Mutating an antibody Fv against a Lar family restriction alleviation protein

The antibody covered a patch of this bacterial Lar family protein where methionines, an isoleucine and a proline lay among acidic side chains. The patch spanned strands and loops, with a short helix contributing a tyrosine.

Target: MEIYEMIDLQDCPRCFGPSILEEEDHSYYVMCMDCGCQSAPFSFKNDEDRLDAARRTAELWNTGKVIYTGRTE

Starting Fv: VH: QVQLQESGPGLVKPSETLSLTCTVSGFLSKKAKWHWVRQAPGKGLEWLGVIELNGDTNYNTPFTSRLTISVDTSKNQFSLKLSSVTAADTAVYYCARERRYILEHWGQGTLVTVSS VL: EIVLTQSPDFQSVTPKEKVTITCRASQSISFYFHWYQQKPDQSPKLLIKHANKRVSGIPSRFSGSGSGTDFTLTINSLEAEDAATYYCQQSRDYPWTFGQGTKLEIK

The predicted pose of the binder on its target:
């Protein structure tokens, strides 16, 4: 079972658009597909830590804690 | 990692039905969606349609009357049938797995030629 | 249906030069936008997802930018192995659509 299947995400806390769990540079974060808002990333060192990192960033997102708007226009 | 492989006849006669199967190695995630994309020789990529494991489909407009995409979870396969083919349906056919709006994994593609 | 228009259709480029490929959507697609590379006789390969996120394993000379309707793929220092056809793609609305492609060749 893949990590993204084990994580439930609420819609974007700013615009209510769809959100996705992303992985970059040994970190997980959540981003909104519509407005580009992102949660704080959580790093992992190995595969054993992946799920914990994903859950931590999802918890921030699901409680409305956004640190980056993501807008580039 | 997931791998996809297309299989089926390489030659189909005009007016007949083109039938292809995509075999998936690995887990058939319920959150994933399964696409068919084709490419005529020397041409660009053309999206044909998508199926979810619950059987829901969406087809590109020109193909709605001719295209059927189906899934067989007991065999880890999804299939494409395109009826009433013409030479314009000659193409390389790809199956691809979507995760969260992205086609990350593609099969190698299989050429289907429509000719007498 | 959302139309994606790439520019240019074809470009012959000297190695180590910067290449810019643009893609324009007929309506806003936010971050539902991706770039693929396709070499002869190969499947398309995802390069950039969500407009500006380089996929793991893709060289840092590739970058993407834009959101909404205007998107750019940049190759900062072209290498010979980058000769390929590049496609943009939107995943906002069905039917999903691709741009017509940009073929890059080495001079």
């Amino acid at each position: 079972m893949e990590i993204y299947e084990m994580i439930d995400l609420q819609d974007c806390p700013r615009c209510f658009g769809p959100s996705i769990l992303e992985e970059e540079d040994h970190s997980y974060y959540v981003m909104c597909m519509d407005c580009g808002c992102q949660s704080a990333p959580f790093s992992f060192k190995n595969d054993e830590d992946r799920l914990d990192a994903a859950r931590r960033t999802a918890e921030l997102w699901n409680t409305g804690k956004v640190i980056y708007t993501g807008r580039t226009e | 990692q997931v791998q996809l492989q297309e299989s089926g006849p390489g030659l189909v006669k005009p007016s007949e039905t083109l039938s292809l199967t995509c075999t998936v190695s690995g887990f058939l995630s319920k959150k994933a969606k399964w696409h068919w994309v084709r490419q005529a020789p020397g041409k660009g990529l053309e999206w044909l349609g998508v199926i979810e494991l619950n059987g829901d489909t969406n087809y590109n407009t020109p193909f709605t009357s001719r295209l059927t995409i189906s899934v067989d979870t007991s065999k880890n396969q999804f299939s494409l049938k395109l009826s009433s083919v013409t030479a314009a349906d000659t193409a390389v056919y790809y199956c691809a797995r979507e995760r969260r709006y992205i086609l990350e994994h593609w099969g190698q593609g299989t050429l289907v030629t429509v000719s007498s | 249906e959302i139309v994606l228009t790439q520019s240019p259709d074809f470009q012959s480029v000297t190695p180590k030069e910067k290449v810019t490929i643009t893609c324009r959507a007929s309506q806003s697609i936010s971050f539902y936008f991706h770039w693929y590379q396709q070499k002869p006789d190969q499947s398309p390969k995802l390069l950039i997802k969500h407009a500006n996120k380089r996929v793991s394993g893709i060289p840092s000379r590739f970058s993407g930018s834009g959101s909404g309707t205007d998107f750019t793929l940049t190759i900062n220092s072209l290498e010979a192995e980058d000769a390929a056809t590049y496609y943009c793609q939107q995943s906002r609305d069905y039917p999903w659509t691709f741009g017509q492609g940009t073929k890059l060749e080495i001079k």

Nothing was measured in a lab: all structures and outcomes were computed. Numbering is sequential along each chain, and antibody residues are marked heavy or light. Each trial modified the running best, initially the starting Fv.

Trial 1. Heavy R100->L was predicted to be harmless but was not kept. In CDR-H3, leucine lay against target Y4 and I20 just as arginine had, suggesting that a nonpolar side chain could supply this packing.

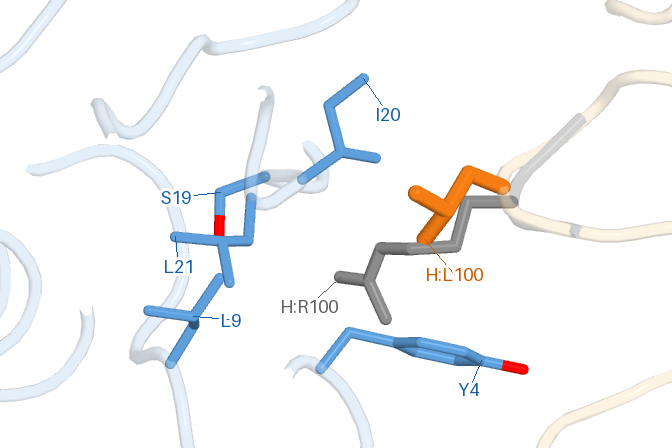
Heavy R100->L near target Y4 and I20, with the old side chain gray, the new one orange and target residues blue. Throughout, dashed lines are the polar contacts of just the one model drawn; the text counts only contacts that most of the models share.

Trial 2. With heavy R97->K, the modelled interaction stayed about the same, and the running best stood. This CDR-H3 position lost its salt bridge to target E2, while heavy R99 switched from target E2 to E22, possibly compensating.

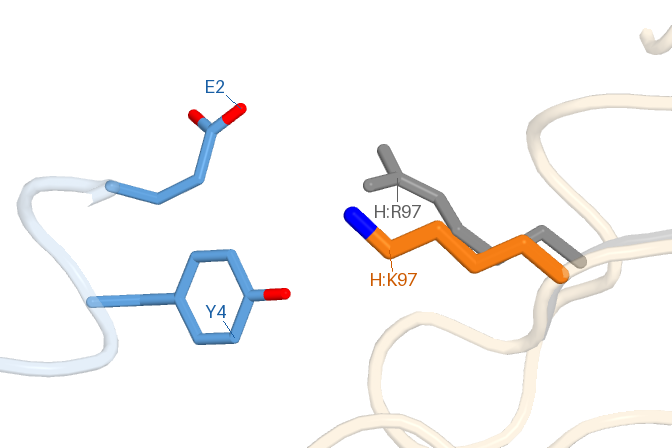
Heavy R97->K near target E2 and Y4.

Trial 3. Heavy R99->L + heavy Y101->L + heavy I102->L + light S30->A was predicted to diminish binding and was dropped. Heavy Y101 had rested against target P18, I20 and M33, whereas leucine only grazed M33. Heavy L99 still met target Y4 but could not bridge to E2. Either loss might have mattered, but neither was isolated.

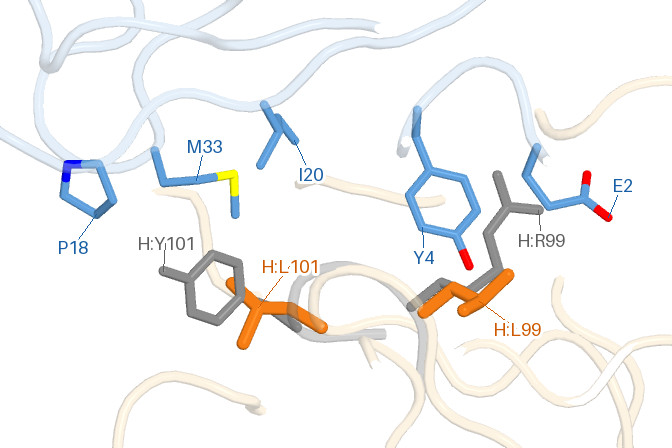
Heavy R99->L + heavy Y101->L near target E2, Y4, P18, I20 and M33.

Trial 4. Light F31->Y left predicted binding essentially unchanged and was not adopted. Both CDR-L1 rings contacted target M31, M33 and G36, and the backbone hydrogen bond to M33 persisted. The hydroxyl apparently added nothing.

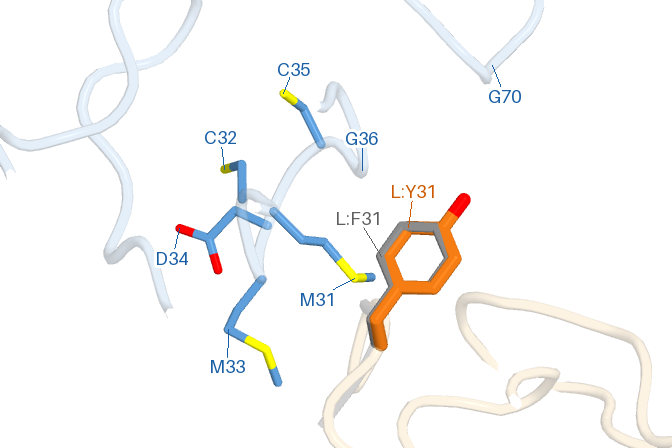
Light F31->Y near target M31, M33 and G36.

Trial 5. Heavy Y101->T was expected to give a far weaker binder and was discarded. The antibody could no longer be placed reliably on the target. Threonine was probably too short to cover target P18, I20 and M33 as the ring had.

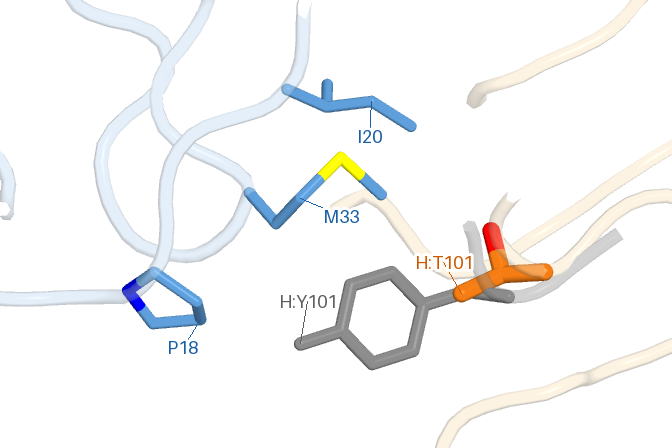
Heavy Y101->T near target P18, I20 and M33.

Trial 6. Heavy Y101->R was predicted to be very harmful, so tyrosine stayed. The complex again became uncertain. Arginine had ample length, but its flexible, charged side chain presumably suited this nonpolar patch poorly.

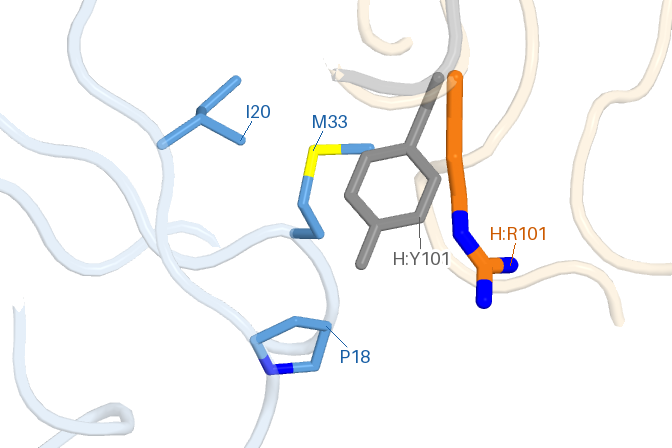
Heavy Y101->R near target P18, I20 and M33.

Trial 7. With light Y32->R, the modelled interaction got weaker, and the mutation was rejected. The CDR-L1 tyrosine had touched target M33 and hydrogen-bonded to D34. Arginine reached target P18 and M33 and formed a salt bridge with D34, while light H50 lost its packing against target E22. The new charge pair apparently could not replace the ring.

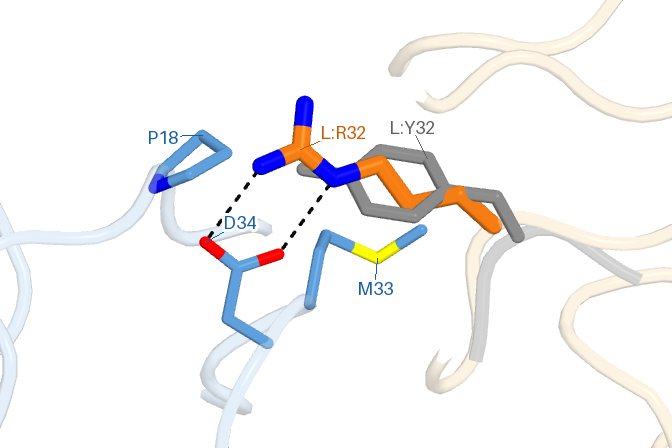
Light Y32->R near target P18, M33 and D34.

Trial 8. Light Y32->M was predicted to diminish binding and was set aside. Methionine contacted target P18 and M33 but gave up the hydrogen bond to D34. Light S30 and R92 gained polar contacts with that aspartate, yet heavy R97 lost target E2 and light H50 lost target E22. Nonpolar character alone seemed insufficient here.

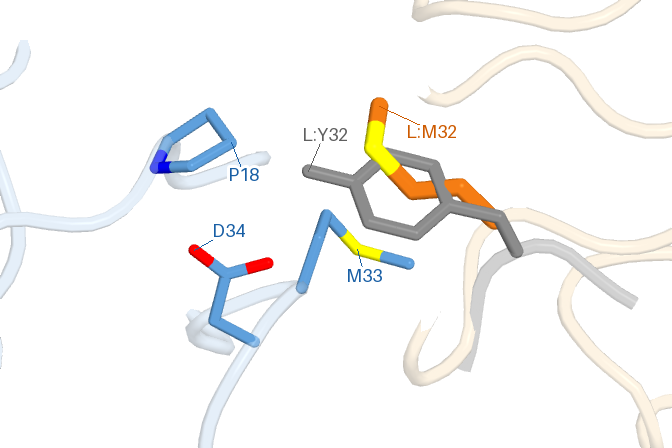
Light Y32->M near target P18, M33 and D34.

Trial 9. Light F31->G was expected to make a weaker binder and was not kept. The backbone hydrogen bond to target M33 survived, but the ring's packing against M31, M33 and G36 vanished. That loss, perhaps with added loop flexibility, was the likely cost.

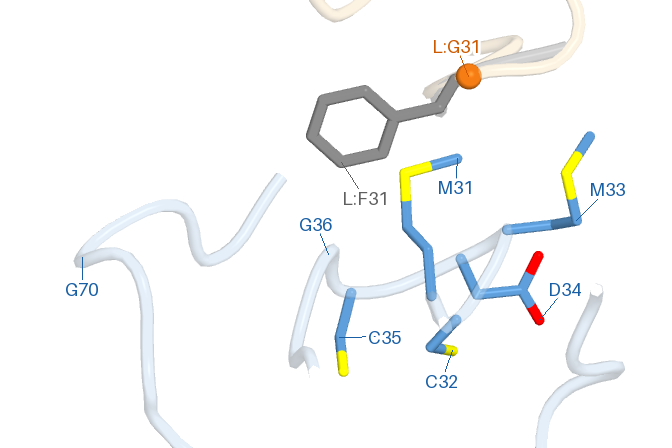
Light F31->G near target M31, M33 and G36.

Trial 10. Heavy A32->L + heavy R100->I + light F31->V + light Y32->F made the modelled interaction much weaker and was discarded. No dependable arrangement emerged. Side chains facing target Y4, I20, M31 and M33 had changed together, so no single mutation could be blamed.

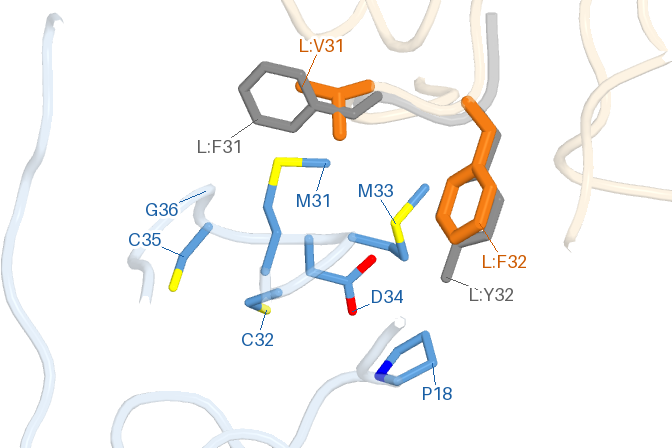
Light F31->V + light Y32->F near target P18, M31, M33 and D34.

Trial 11. Heavy A32->S was predicted to boost binding and entered the running best. In CDR-H1, alanine had only brushed target Y4, whereas serine hydrogen-bonded to it. The hydroxyl probably helped by supplying a polar partner with little extra bulk.

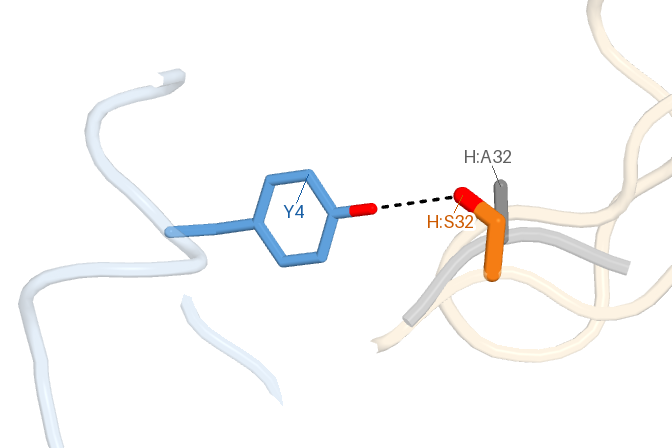
Heavy A32->S near target Y4.

Trial 12. With heavy S29->G, the modelled interaction got stronger, and the mutation was carried forward. This CDR-H1 position lost its hydrogen bond to target E5, but heavy K31 gained a backbone hydrogen bond to that residue. Heavy R100 also formed a salt bridge with target E22, which light H50 stopped packing against. Glycine may have let the loop settle more favorably.

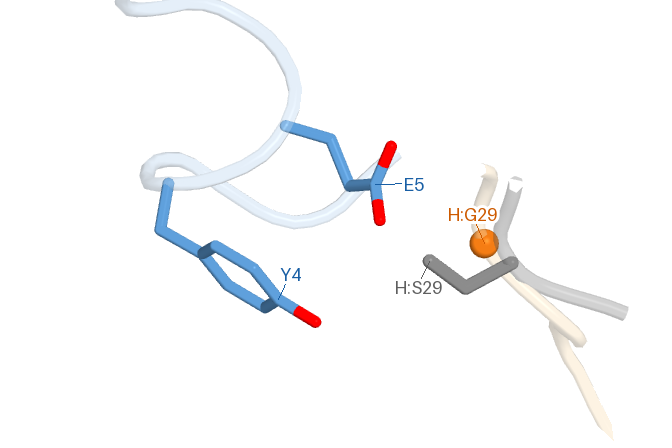
Heavy S29->G near target Y4 and E5.

Trial 13. Heavy L103->F was predicted to be harmless, leaving the running best unchanged. Neither side chain at this CDR-H3 position made lasting contact with the target, which plausibly explained the tolerance.

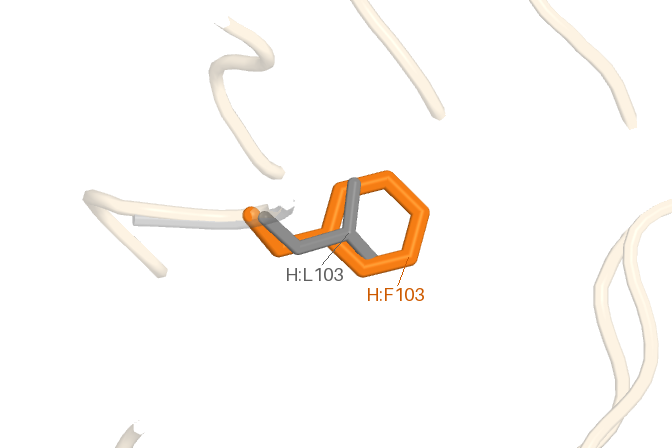
Heavy L103->F, with no target residue close enough to draw.

Trial 14. Heavy N54->S + heavy R99->L + heavy L103->F + light S30->N was predicted to be helpful, and all four joined the running best. Light N30 added a hydrogen bond to target D34, and heavy S32 gained hydrogen bonds to target E5. Heavy L99 stayed against target Y4 without the salt bridge to E2, while heavy positions 54 and 103 remained out of steady contact. The new hydrogen bonds offered a plausible explanation, but no mutation could be credited alone.

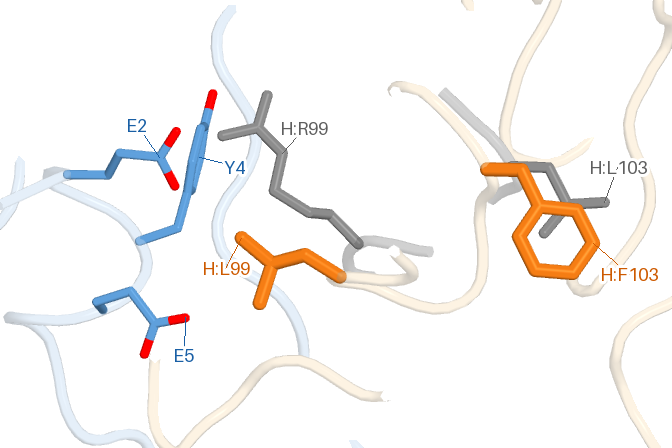
Heavy R99->L + heavy L103->F near target E2, Y4 and E5.

Trial 15. Heavy Y101->L + light N30->R + light F31->R + light K53->E was expected to give a much weaker binder and was rejected. The complex was too uncertain to read new contacts. Two rings covering target M33 were gone, and a negative charge replaced the CDR-L2 lysine that had paired with target E24. Any of these changes could have contributed.

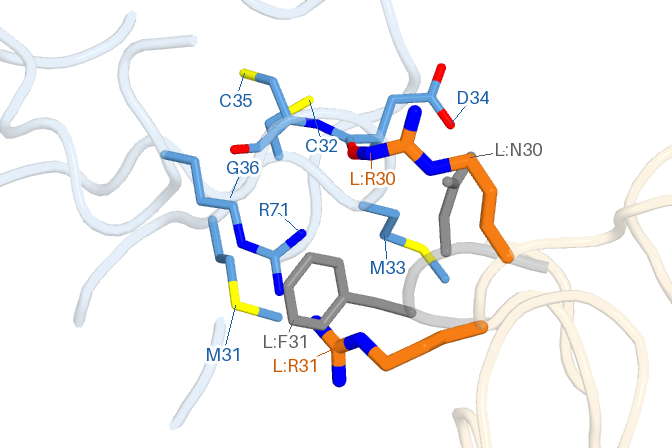
Light F31->R + light N30->R near target M31, M33, D34 and R71.

Trial 16. After light Y32->F, the modelled interaction was about as strong, and tyrosine was retained. Phenylalanine lost the contacts with target D34, including the hydrogen bond, but lay against P18 and M33. Taken with the arginine and methionine results, this suggested that the ring mattered more than its hydroxyl.

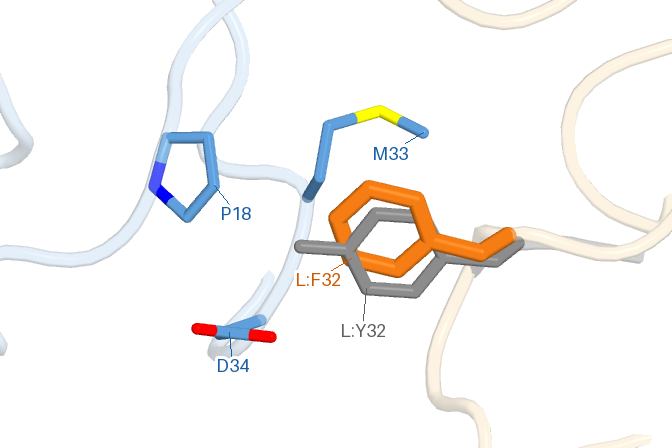
Light Y32->F near target P18, M33 and D34.

Trial 17. Heavy R100->I was predicted to diminish binding sharply and was dropped. Isoleucine still touched target I20 but lost the packing against Y4, the hydrogen bond to the L21 backbone and the salt bridge to E22. Heavy S32 also let go of target E5. Leucine may have been tolerated in trial 1 because arginine had not yet acquired those polar contacts, or because leucine's shape preserved contact with target Y4.

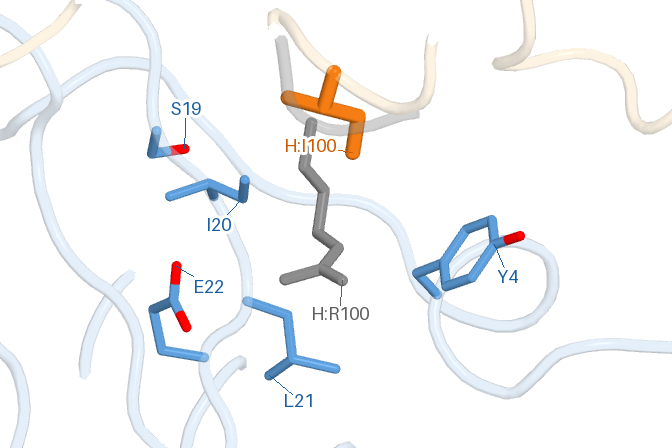
Heavy R100->I near target Y4, I20, L21 and E22.

The overall best came from trial 14 and was expected to be a far stronger binder than the start. It carried heavy S29->G + heavy A32->S + heavy N54->S + heavy R99->L + heavy L103->F + light S30->N.

Final Fv: VH: QVQLQESGPGLVKPSETLSLTCTVSGFLGKKSKWHWVRQAPGKGLEWLGVIELSGDTNYNTPFTSRLTISVDTSKNQFSLKLSSVTAADTAVYYCARELRYIFEHWGQGTLVTVSS VL: EIVLTQSPDFQSVTPKEKVTITCRASQSINFYFHWYQQKPDQSPKLLIKHANKRVSGIPSRFSGSGSGTDFTLTINSLEAEDAATYYCQQSRDYPWTFGQGTKLEIK

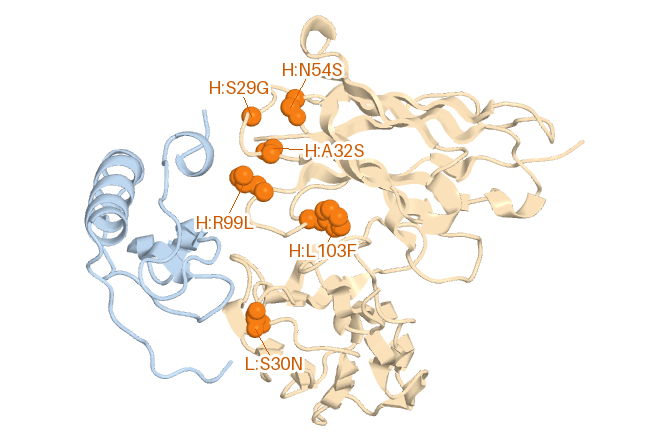
The final complex, with the target pale blue, the binder pale orange and side chains differing from the start as orange spheres.

The predictions favored aromatic cover over target P18, I20, M31 and M33: tyrosine at heavy 101, and phenylalanine or tyrosine at light 31 and 32. Around this core, the best design supplied polar partners for the acidic rim. Heavy R100, light K49 and light H50 met target E22, light K53 met target E24, and light N30 met target D34. Beside target Y4 and E5, the predictions preferred small residues, glycine at heavy 29 and serine at heavy 32. They argued against replacing the core rings with small, aliphatic or charged side chains, even for a new salt bridge, and against isoleucine in place of the well-connected arginine at heavy 100.